The binder covers a surface of bacterial dihydrofolate reductase made mostly of loops, with short stretches of helix, where hydrophobic side chains lie among arginines and lysines. The binder is a nanobody, and both chains are numbered sequentially, with no antibody numbering scheme. All structures and outcomes here come from computation, and none from measurement.

Target sequence: MPFAPASQTVTIIAALSENRVIGRGGGLPWHLPADLKRFKKLTLGHPVIMGRRTFDSIKRPLPDRTNIVVTRDASFTAEGVVVAHGLDEALAQAGDGLVFVAGGAEIYGLALSRADRLELTVVHARVDGDVRFPAFDPRDWQCTADERHEVDERHAYAFSFRTYARCAVGATA

Starting nanobody: QLQLVESGGGLVQAGGSMRLSCAASRNIDSFWMGWHRQAPGKQRELVAKINKGNTIYADSVKGRFTISRDNTKNTVYLQMNSLKVEDTAVYYCAADEIMFGNEYWGQGTQVTVSS

Predicted structure:
């Protein structure tokens, strides 16, 4: 067996509007059932890193996934949860393989420089909100998949599932 | 598991009002709660949804229907005003669990609007 690479793939998964809103009043400014199902499909069987506020909002750990909660509160514990006190510790606890970062905004900001991939749901609207996804330089990212969904009987907004890979930092001839 | 119990349906004359209720078996903060409806021969369609202070309405009901919630009772309400014959349908309470991807449905309640 050759060297098993230190093969952690850090993926940020998020839904955001065209003006980068990810939240309003502690909730979501859109209802996208397809995105809820996609979140489960992509993350099932993989570690999910989230901030304390995001964990508190979902009320219980996500089943069939290692839930890693980042918090500065040294006394925080929860059944079924791995507690980390920073992103580096969270990534170490996640181990090799595909690891998802599921927010909120502070955790996205910390993770953006570490992420290998972005799984973004882009809601094709500008909406009011009080929480935003961090700005990122599109020149650092290559869109490798783009799947558009139109307004339908269950979705009041059009949206796209977009996958980005970080552009390789490599030697050239 | 989430259990949803609708109440308030029945017969009403066009131009009238009716209020539907949906009681959930546990806290509703982590859900998009609301209603879909299905008229005979038609697809089930979104009517209204609420999560925290965020609301979504189908265009056909905007200005006539209002969704609201009472988090202390784990209950969501649909106030239906200025009812039209085309509002006749089975109304289903529905909940979509944020991040979990689970979808829950009530048994449905008939709303019949007579001319």
């Amino acid at each position: 067996m050759p060297f098993a690479p230190a093969s952690q793939t850090v993926t940020i998964i998020a839904a955001l509007s065209e003006n980068r809103v990810i939240g309003r009043g502690g909730g979501l400014p859109w209802h996208l059932p397809a995105d809820l199902k996609r979140f489960k499909k992509l993350t099932l069987g993989h570690p999910v890193i989230m901030g304390r506020r995001t964990f508190d909002s979902i009320k219980r750990p996500l089943p069939d996934r290692t839930n890693i909660v980042v918090t500065r509160d040294a006394s925080f514990t929860a059944e079924g949860v791995v507690v980390a006190h920073g992103l580096d510790e969270a990534l170490a606890q996640a181990g090799d393989g595909l690891v998802f970062v599921a927010g909120g905004a502070e955790i996205y900001g910390l993770a953006l420089s570490r992420a290998d991939r972005l799984e973004l749901t882009v809601v094709h609207a500008r909406v009011d909100g009080d929480v935003r996804f961090p700005a990122f330089d599109p020149r650092d990212w290559q869109c490798t998949a783009d799947e558009r969904h139109e307004v339908d009987e269950r979705h009041a907004y059009a949206f796209s599932f977009r996958t980005y890979a970080r552009c390789a930092v490599g030697a050239t001839a | 598991q989430l259990q949803l119990v609708e109440s308030g349906g029945g017969l009403v004359q066009a131009g009238g009002s009716m209020r539907l209720s949906c009681a959930a078996s546990r806290n509703i903060d982590s859900f998009w709660m609301g209603w879909h409806r299905q008229a005979p021969g038609k697809q089930r369609e979104l009517v209204a949804k609420i999560n925290k202070g965020n609301t979504i309405y189908a265009d056909s009901v905007k200005g006539r229907f209002t969704i609201s919630r009472d988090n202390t009772k784990n209950t969501v309400y649909l106030q239906m005003n200025s009812l039209k014959v085309e509002d006749t349908a089975v109304y289903y309470c529905a909940a979509d669990e944020i991040m979990f991807g689970n979808e829950y449905w009530g048994q449905g309640t008939q709303v019949t609007v007579s001319s």

Problem: Step 1 combines N54Y and D96S. Binder N54, in CDR2, hydrogen-bonds to and lies against target R24 and L28. Binder D96, in CDR3, hydrogen-bonds to target H31 and forms a salt bridge with target R154. What do tyrosine and serine do here?

Solution: The predicted effect is strongly negative, and both changes are dropped. The nanobody can no longer be placed reliably on the target. Losing either set of polar contacts could be responsible.

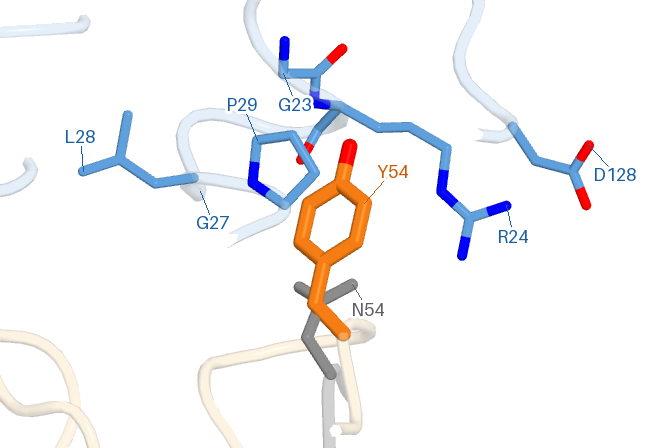
N54Y near target R24, L28 and P29, with the old side chain gray, the new one orange and target residues blue. Here and below, any dashes link polar atoms that lie close in one sampled model; some don't hold up in repeat predictions, and the text doesn't count them.

Problem: Step 2 makes N51Y and K52R in CDR2. Binder N51 only grazes target G27 and L28, while K52 hydrogen-bonds to the backbone of target G26. How do larger side chains fare?

Solution: The design ranks about level with the start, which is retained. Y51 rests against target G27 and L28, and R52 adds a hydrogen bond to the backbone of target S57. However, R52 also nears the like charge of target K59, and binder D96 loses its salt bridge, so gains and losses may cancel.

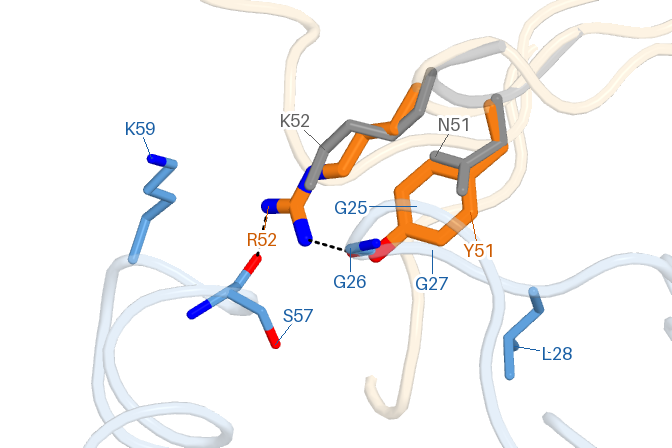
K52R and N51Y beside target G26, G27, L28, S57 and K59.

Problem: Step 3 pairs N51Y with F100I. Binder N51 makes little contact, but F100, in CDR3, lies across target I58 and the loop from R60 to P63. What follows when one ring is added and another removed?

Solution: The modelled interaction is essentially unchanged, and neither change is kept. Y51 meets target G27, while I100 holds target R60, L62 and P63 but gives up I58 and P61. A smaller hydrophobic residue seems tolerable here, at least alongside Y51.

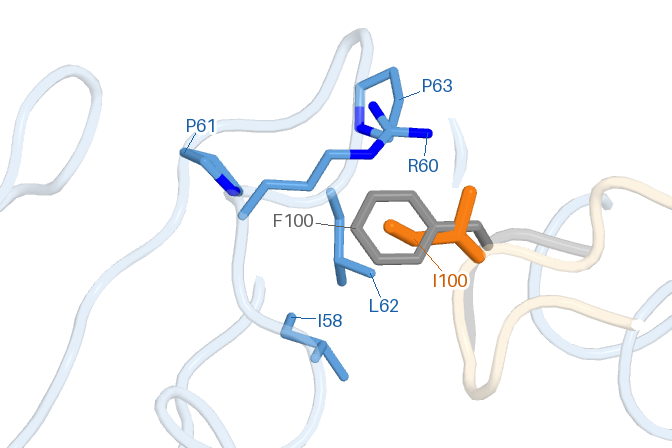
F100I with target I58, R60, P61, L62 and P63.

Problem: Step 4 tries K52L and M99T. Binder K52 bonds to the target backbone at G26, and M99, in CDR3, nestles among target F39, T54, I58 and L62. How does the pair rank?

Solution: It ranks far lower, with no dependable binding arrangement, and is discarded. Leucine has no side-chain hydrogen-bond donor, and threonine is probably too short and polar for the mostly hydrophobic pocket. Either could account for the fall.

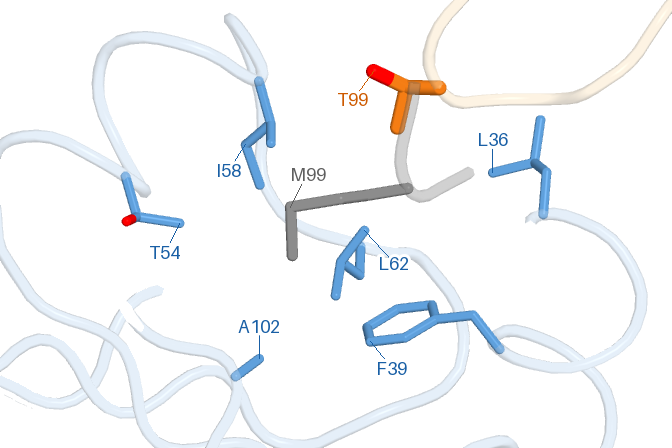
M99T among target L36, F39, T54, I58 and L62.

Problem: Step 5 puts two acids into CDR3, M99E and N102D. Binder M99 occupies the pocket by target F39 and L62, while N102 just brushes target K40 and R60. What is the predicted effect?

Solution: It is negative, so the start remains the best design so far. E99 leaves target F39 and L62, lying against I58 and K59 and bonding to the K59 backbone. Binder D102 finds no lasting partner. Burying a charge is costly, which suggests the vacated pocket as the cause, though neither change is tested alone.

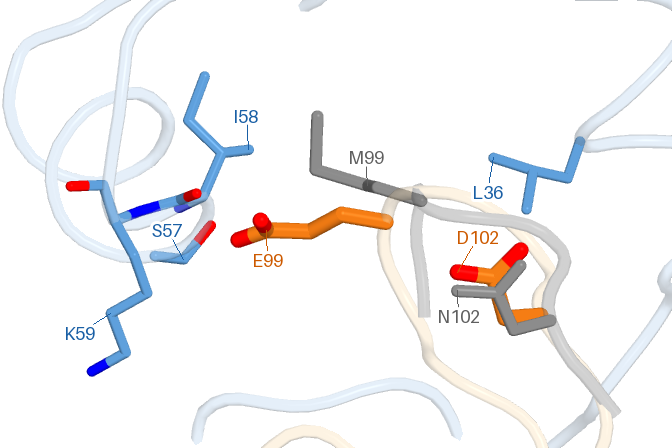
M99E and N102D with target L36, S57, I58 and K59, the old binder overlaid on the new pose.

Problem: Step 6 is D96T alone. The binder's aspartate touches and hydrogen-bonds to target H31 and pairs with target R154. Can threonine stand in?

Solution: The modelled interaction gets much weaker, and D96 stays. T96 still touches H31 but makes neither the hydrogen bond nor the salt bridge. Binder L46 also loses its backbone bond to target E153. The carboxylate's polar contacts probably help seat the nanobody.

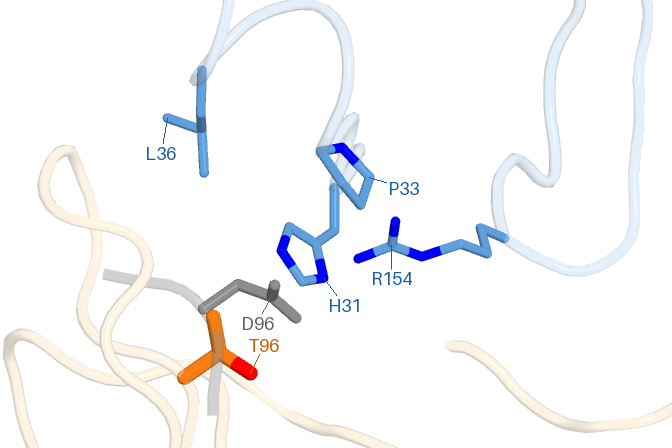
D96T beside target H31, P33, L36 and R154.

Problem: Step 7, D96G, removes the binder side chain facing target H31 and R154 altogether. What does a flexible glycine bring?

Solution: The design ranks far lower and is set aside, with no trustworthy pose to inspect. Glycine cannot replace the carboxylate's bonds and may loosen CDR3. Together with the serine and threonine variants, this points to a preference for aspartate.

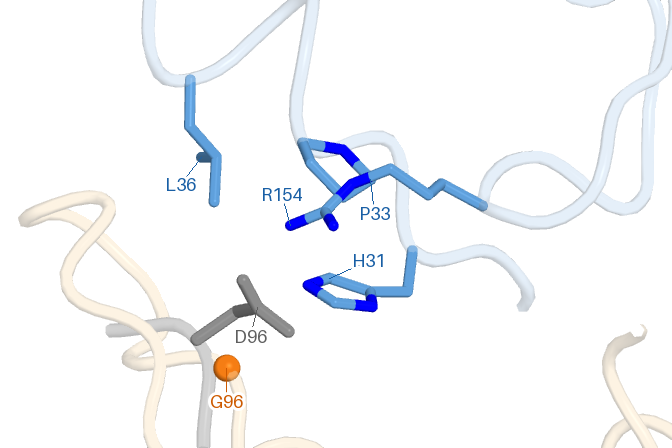
D96G with target H31, P33, L36 and R154.

Problem: Step 8 makes N54E. The binder's asparagine hydrogen-bonds to the target backbone at R24 and L28, and to the R24 side chain. How does an acid fare beside this arginine?

Solution: The predicted effect is large and negative, so N54 remains. E54 does form a salt bridge with target R24 and touches P29, but the backbone hydrogen bonds vanish. A charge pair apparently cannot replace a short amide fitted to the target's main chain.

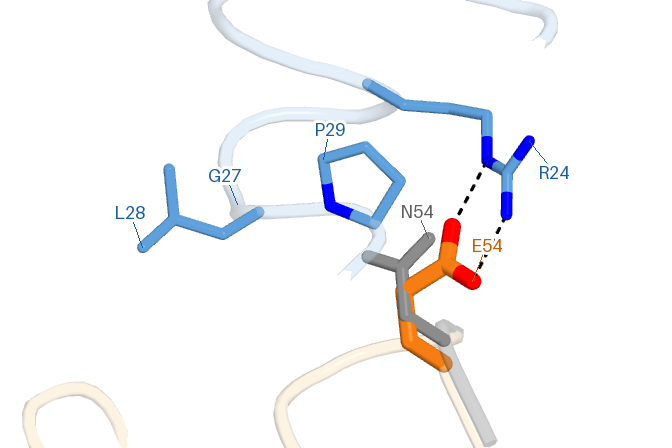
N54E near target R24, G27, L28 and P29.

Problem: Step 9 is E97D in CDR3, where the binder's glutamate forms a salt bridge with target R60. What happens with the same charge on a shorter side chain?

Solution: The variant ranks much lower and is rejected. Its position on the target is too uncertain for contacts to be read. Reach may matter here, since aspartate is a methylene group shorter.

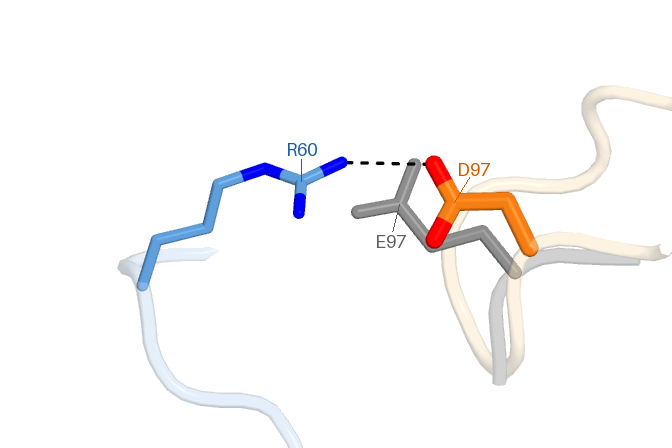
E97D beside target R60.

Problem: Step 10 combines F100Y and E103D in CDR3. Binder F100 covers target I58 and the neighbouring loop, and E103 forms salt bridges with target K37 and R154. How do these chemically similar replacements fare?

Solution: The modelled interaction becomes far weaker, no reliable pose emerges, and both are dropped. The added hydroxyl may suit the hydrophobic patch poorly, or the shorter acid may miss its partners. This step cannot separate the two.

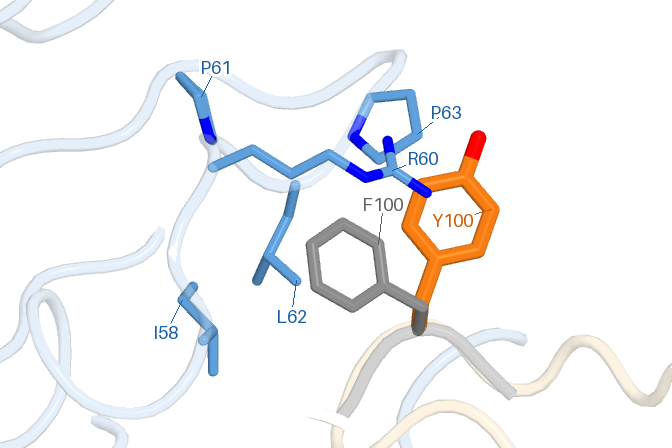
F100Y against target I58, R60, P61, L62 and P63.

Problem: Step 11 makes I56V and N102D. Binder I56, in CDR2, rests on target W30 and H31, while N102 has only glancing contact with target K40 and R60. What is the result?

Solution: The design ranks higher and becomes the best design so far, carrying both changes forward. D102 forms a salt bridge with target K40, whereas V56 merely skims target A156. Binder N51 gains a bond to the backbone of target L28. An acid facing a basic patch is a plausible reason, although D102 also appeared in step 5, and credit cannot be divided. Binder D96 loses its salt bridge here, hinting that its bond to target H31 matters more.

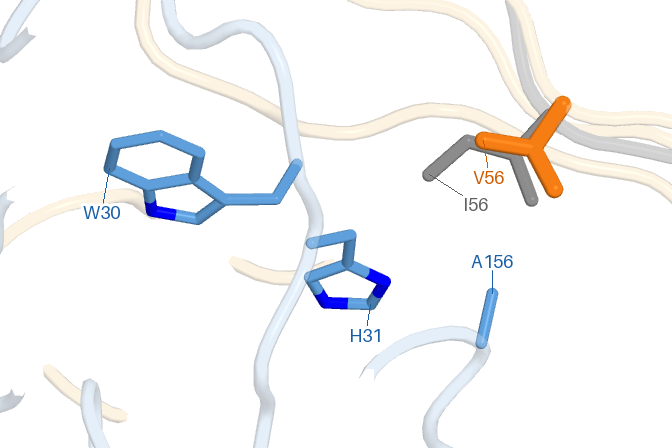
I56V near target W30, H31 and A156.

Problem: Step 12 applies E97Q to the binder glutamate that pairs with target R60. What happens when the length stays and the charge goes?

Solution: The predicted effect is positive, and Q97 joins the best design so far. It hydrogen-bonds to R60, and the pose shifts. Binder L46 regains its backbone bond with target E153, K52 bonds to the backbone of target S57, and V56 meets target W30, though binder W32 loses its bond to the W30 backbone. Read alongside E97D, this suggests that length counts for more than charge at this position.

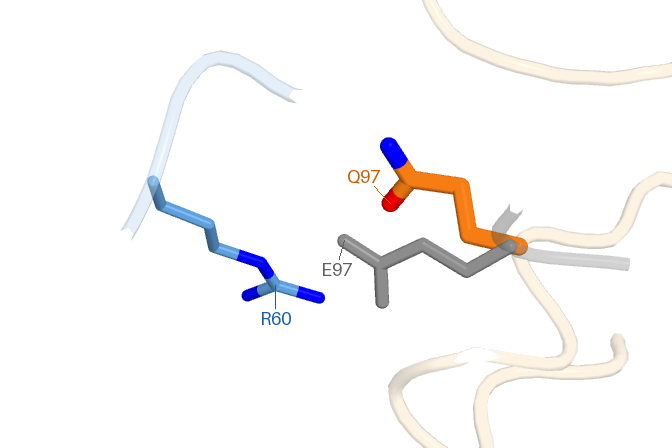
E97Q beside target R60.

Problem: Step 13 tries K52H and E103Y. Binder K52 now bonds to the target backbone at G26 and S57, and E103 pairs with target R154. How do aromatic replacements rank?

Solution: They rank far lower and are not kept. H52 lies against target G26 and G27 and retains the G26 bond, but misses S57. Y103 hardly reaches target H31 and R154. The lost salt bridge, the lost hydrogen bond, or both may explain the drop.

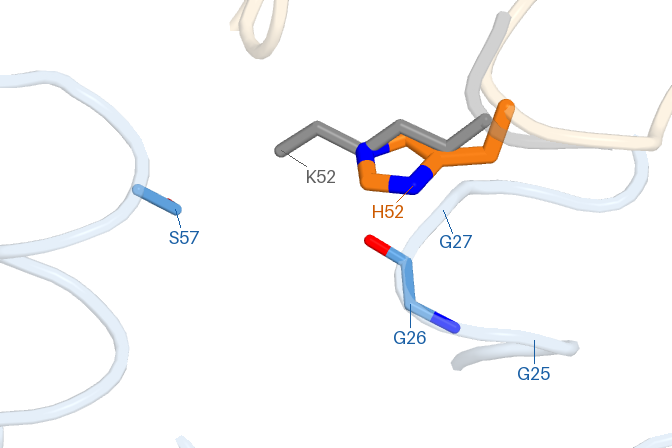
K52H with target G25, G26, G27 and S57.

Problem: Step 14 is N54D. Binder N54 sits against target R24, L28 and P29, bonding to the backbone of the first two. What does an acid of nearly identical shape do?

Solution: The modelled interaction gets far weaker, with no convincing placement, and asparagine is retained. Its amide can donate hydrogen bonds to backbone carbonyls, which a carboxylate cannot. That difference would explain N54E as well.

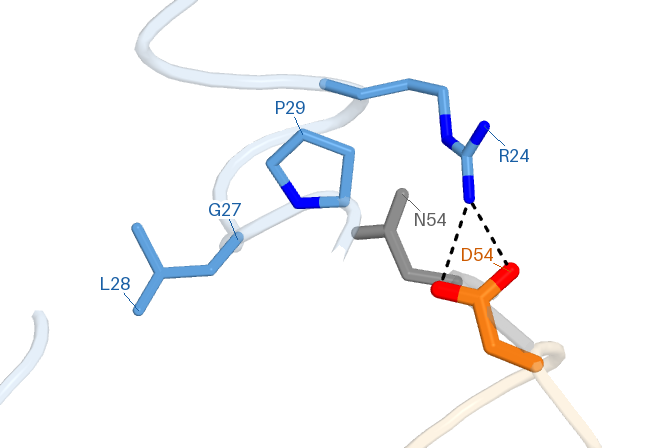
N54D near target R24, G27, L28 and P29.

Problem: Step 15 combines M33T in CDR1 with Y57F in CDR2. Binder M33 has no persistent target contact, and Y57 only grazes target A156. What is the predicted effect?

Solution: It is positive, and both changes enter the best design so far. T33 still lacks a steady partner, and F57 remains at the fringe. Elsewhere, binder V56 gains contact with target H31, W32 loses target L28, and binder K49 nears the like charge of target R154. These contacts do not explain the gain.

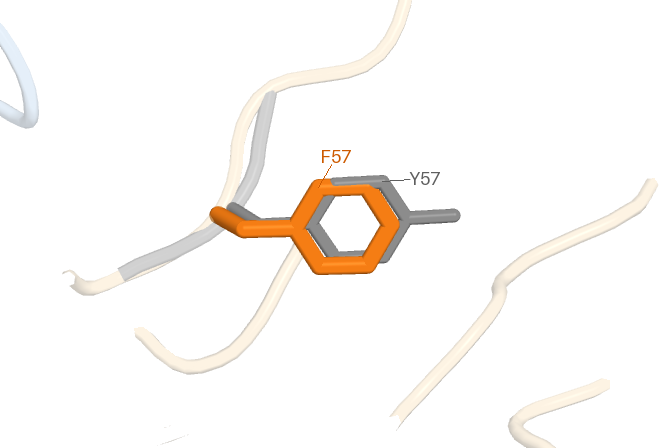
Y57F, with no target residue close enough to be drawn.

Problem: Step 16 pairs N54D with F100Q. Binder N54 bonds to the target backbone at R24 and L28, while F100 rests on target I58, R60, L62 and P63. How does this combination fare?

Solution: It ranks far lower, cannot be positioned with confidence, and is dropped. N54D alone was already strongly unfavorable, so any further cost of a polar glutamine on the hydrophobic patch is unknown.

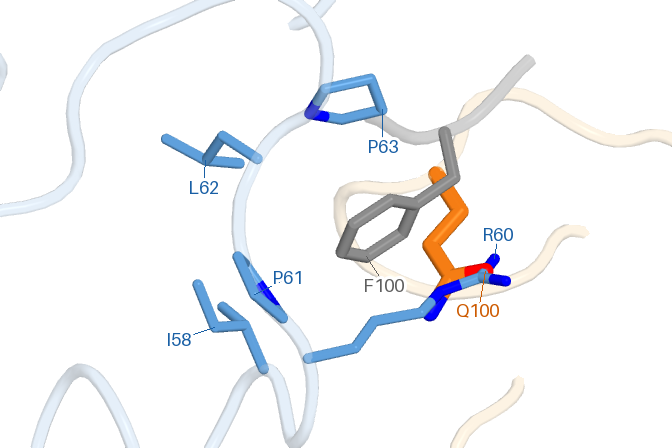
F100Q with target I58, R60, P61, L62 and P63, the variant overlaid on the earlier design's pose.

The overall best design comes from step 15 and carries M33T, I56V, Y57F, E97Q and N102D. It ranks far higher than the start, and its interface is predicted with confidence.

Final nanobody: QLQLVESGGGLVQAGGSMRLSCAASRNIDSFWTGWHRQAPGKQRELVAKINKGNTVFADSVKGRFTISRDNTKNTVYLQMNSLKVEDTAVYYCAADQIMFGDEYWGQGTQVTVSS

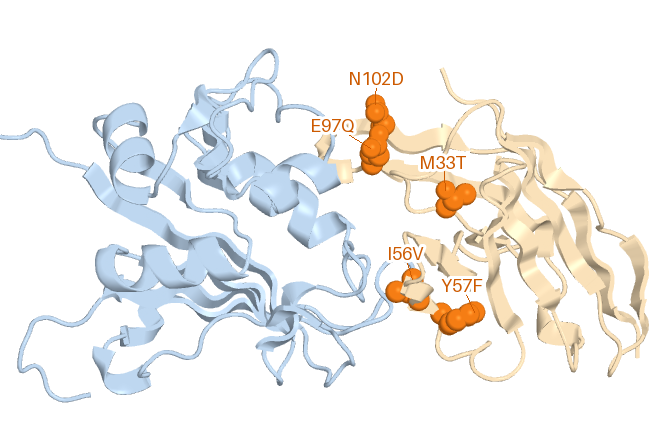
The whole final complex, with the target pale blue, the binder pale orange and side chains that differ from the start as orange spheres.

Against this target, the predictions favor a hydrophobic stretch of CDR3 flanked by well-placed polar groups. Binder I98 lies on target P33, L36 and K37, M99 reaches target F39 and L62, and F100 covers the patch around target I58 and P63, where isoleucine also seems acceptable. The clearest preferences are asparagine at binder position 54, for the target backbone at R24 and L28, aspartate at 96, for target H31, and glutamine at 97, for target R60.

Around this core, the favored design sets binder W32 and V56 against target W30 and H31, pairs the backbone of framework L46 with target E153, and keeps a long hydrogen-bond donor at 52. Binder acids D102 and E103 face target R60 and R154 in the final model. The predictions argue against an acid at 54, replacing the aspartate at 96, or shortening 97. Less certainly, because the changes came in pairs, they also disfavor a polar residue at 99, leucine or histidine at 52, and giving up the glutamate at 103.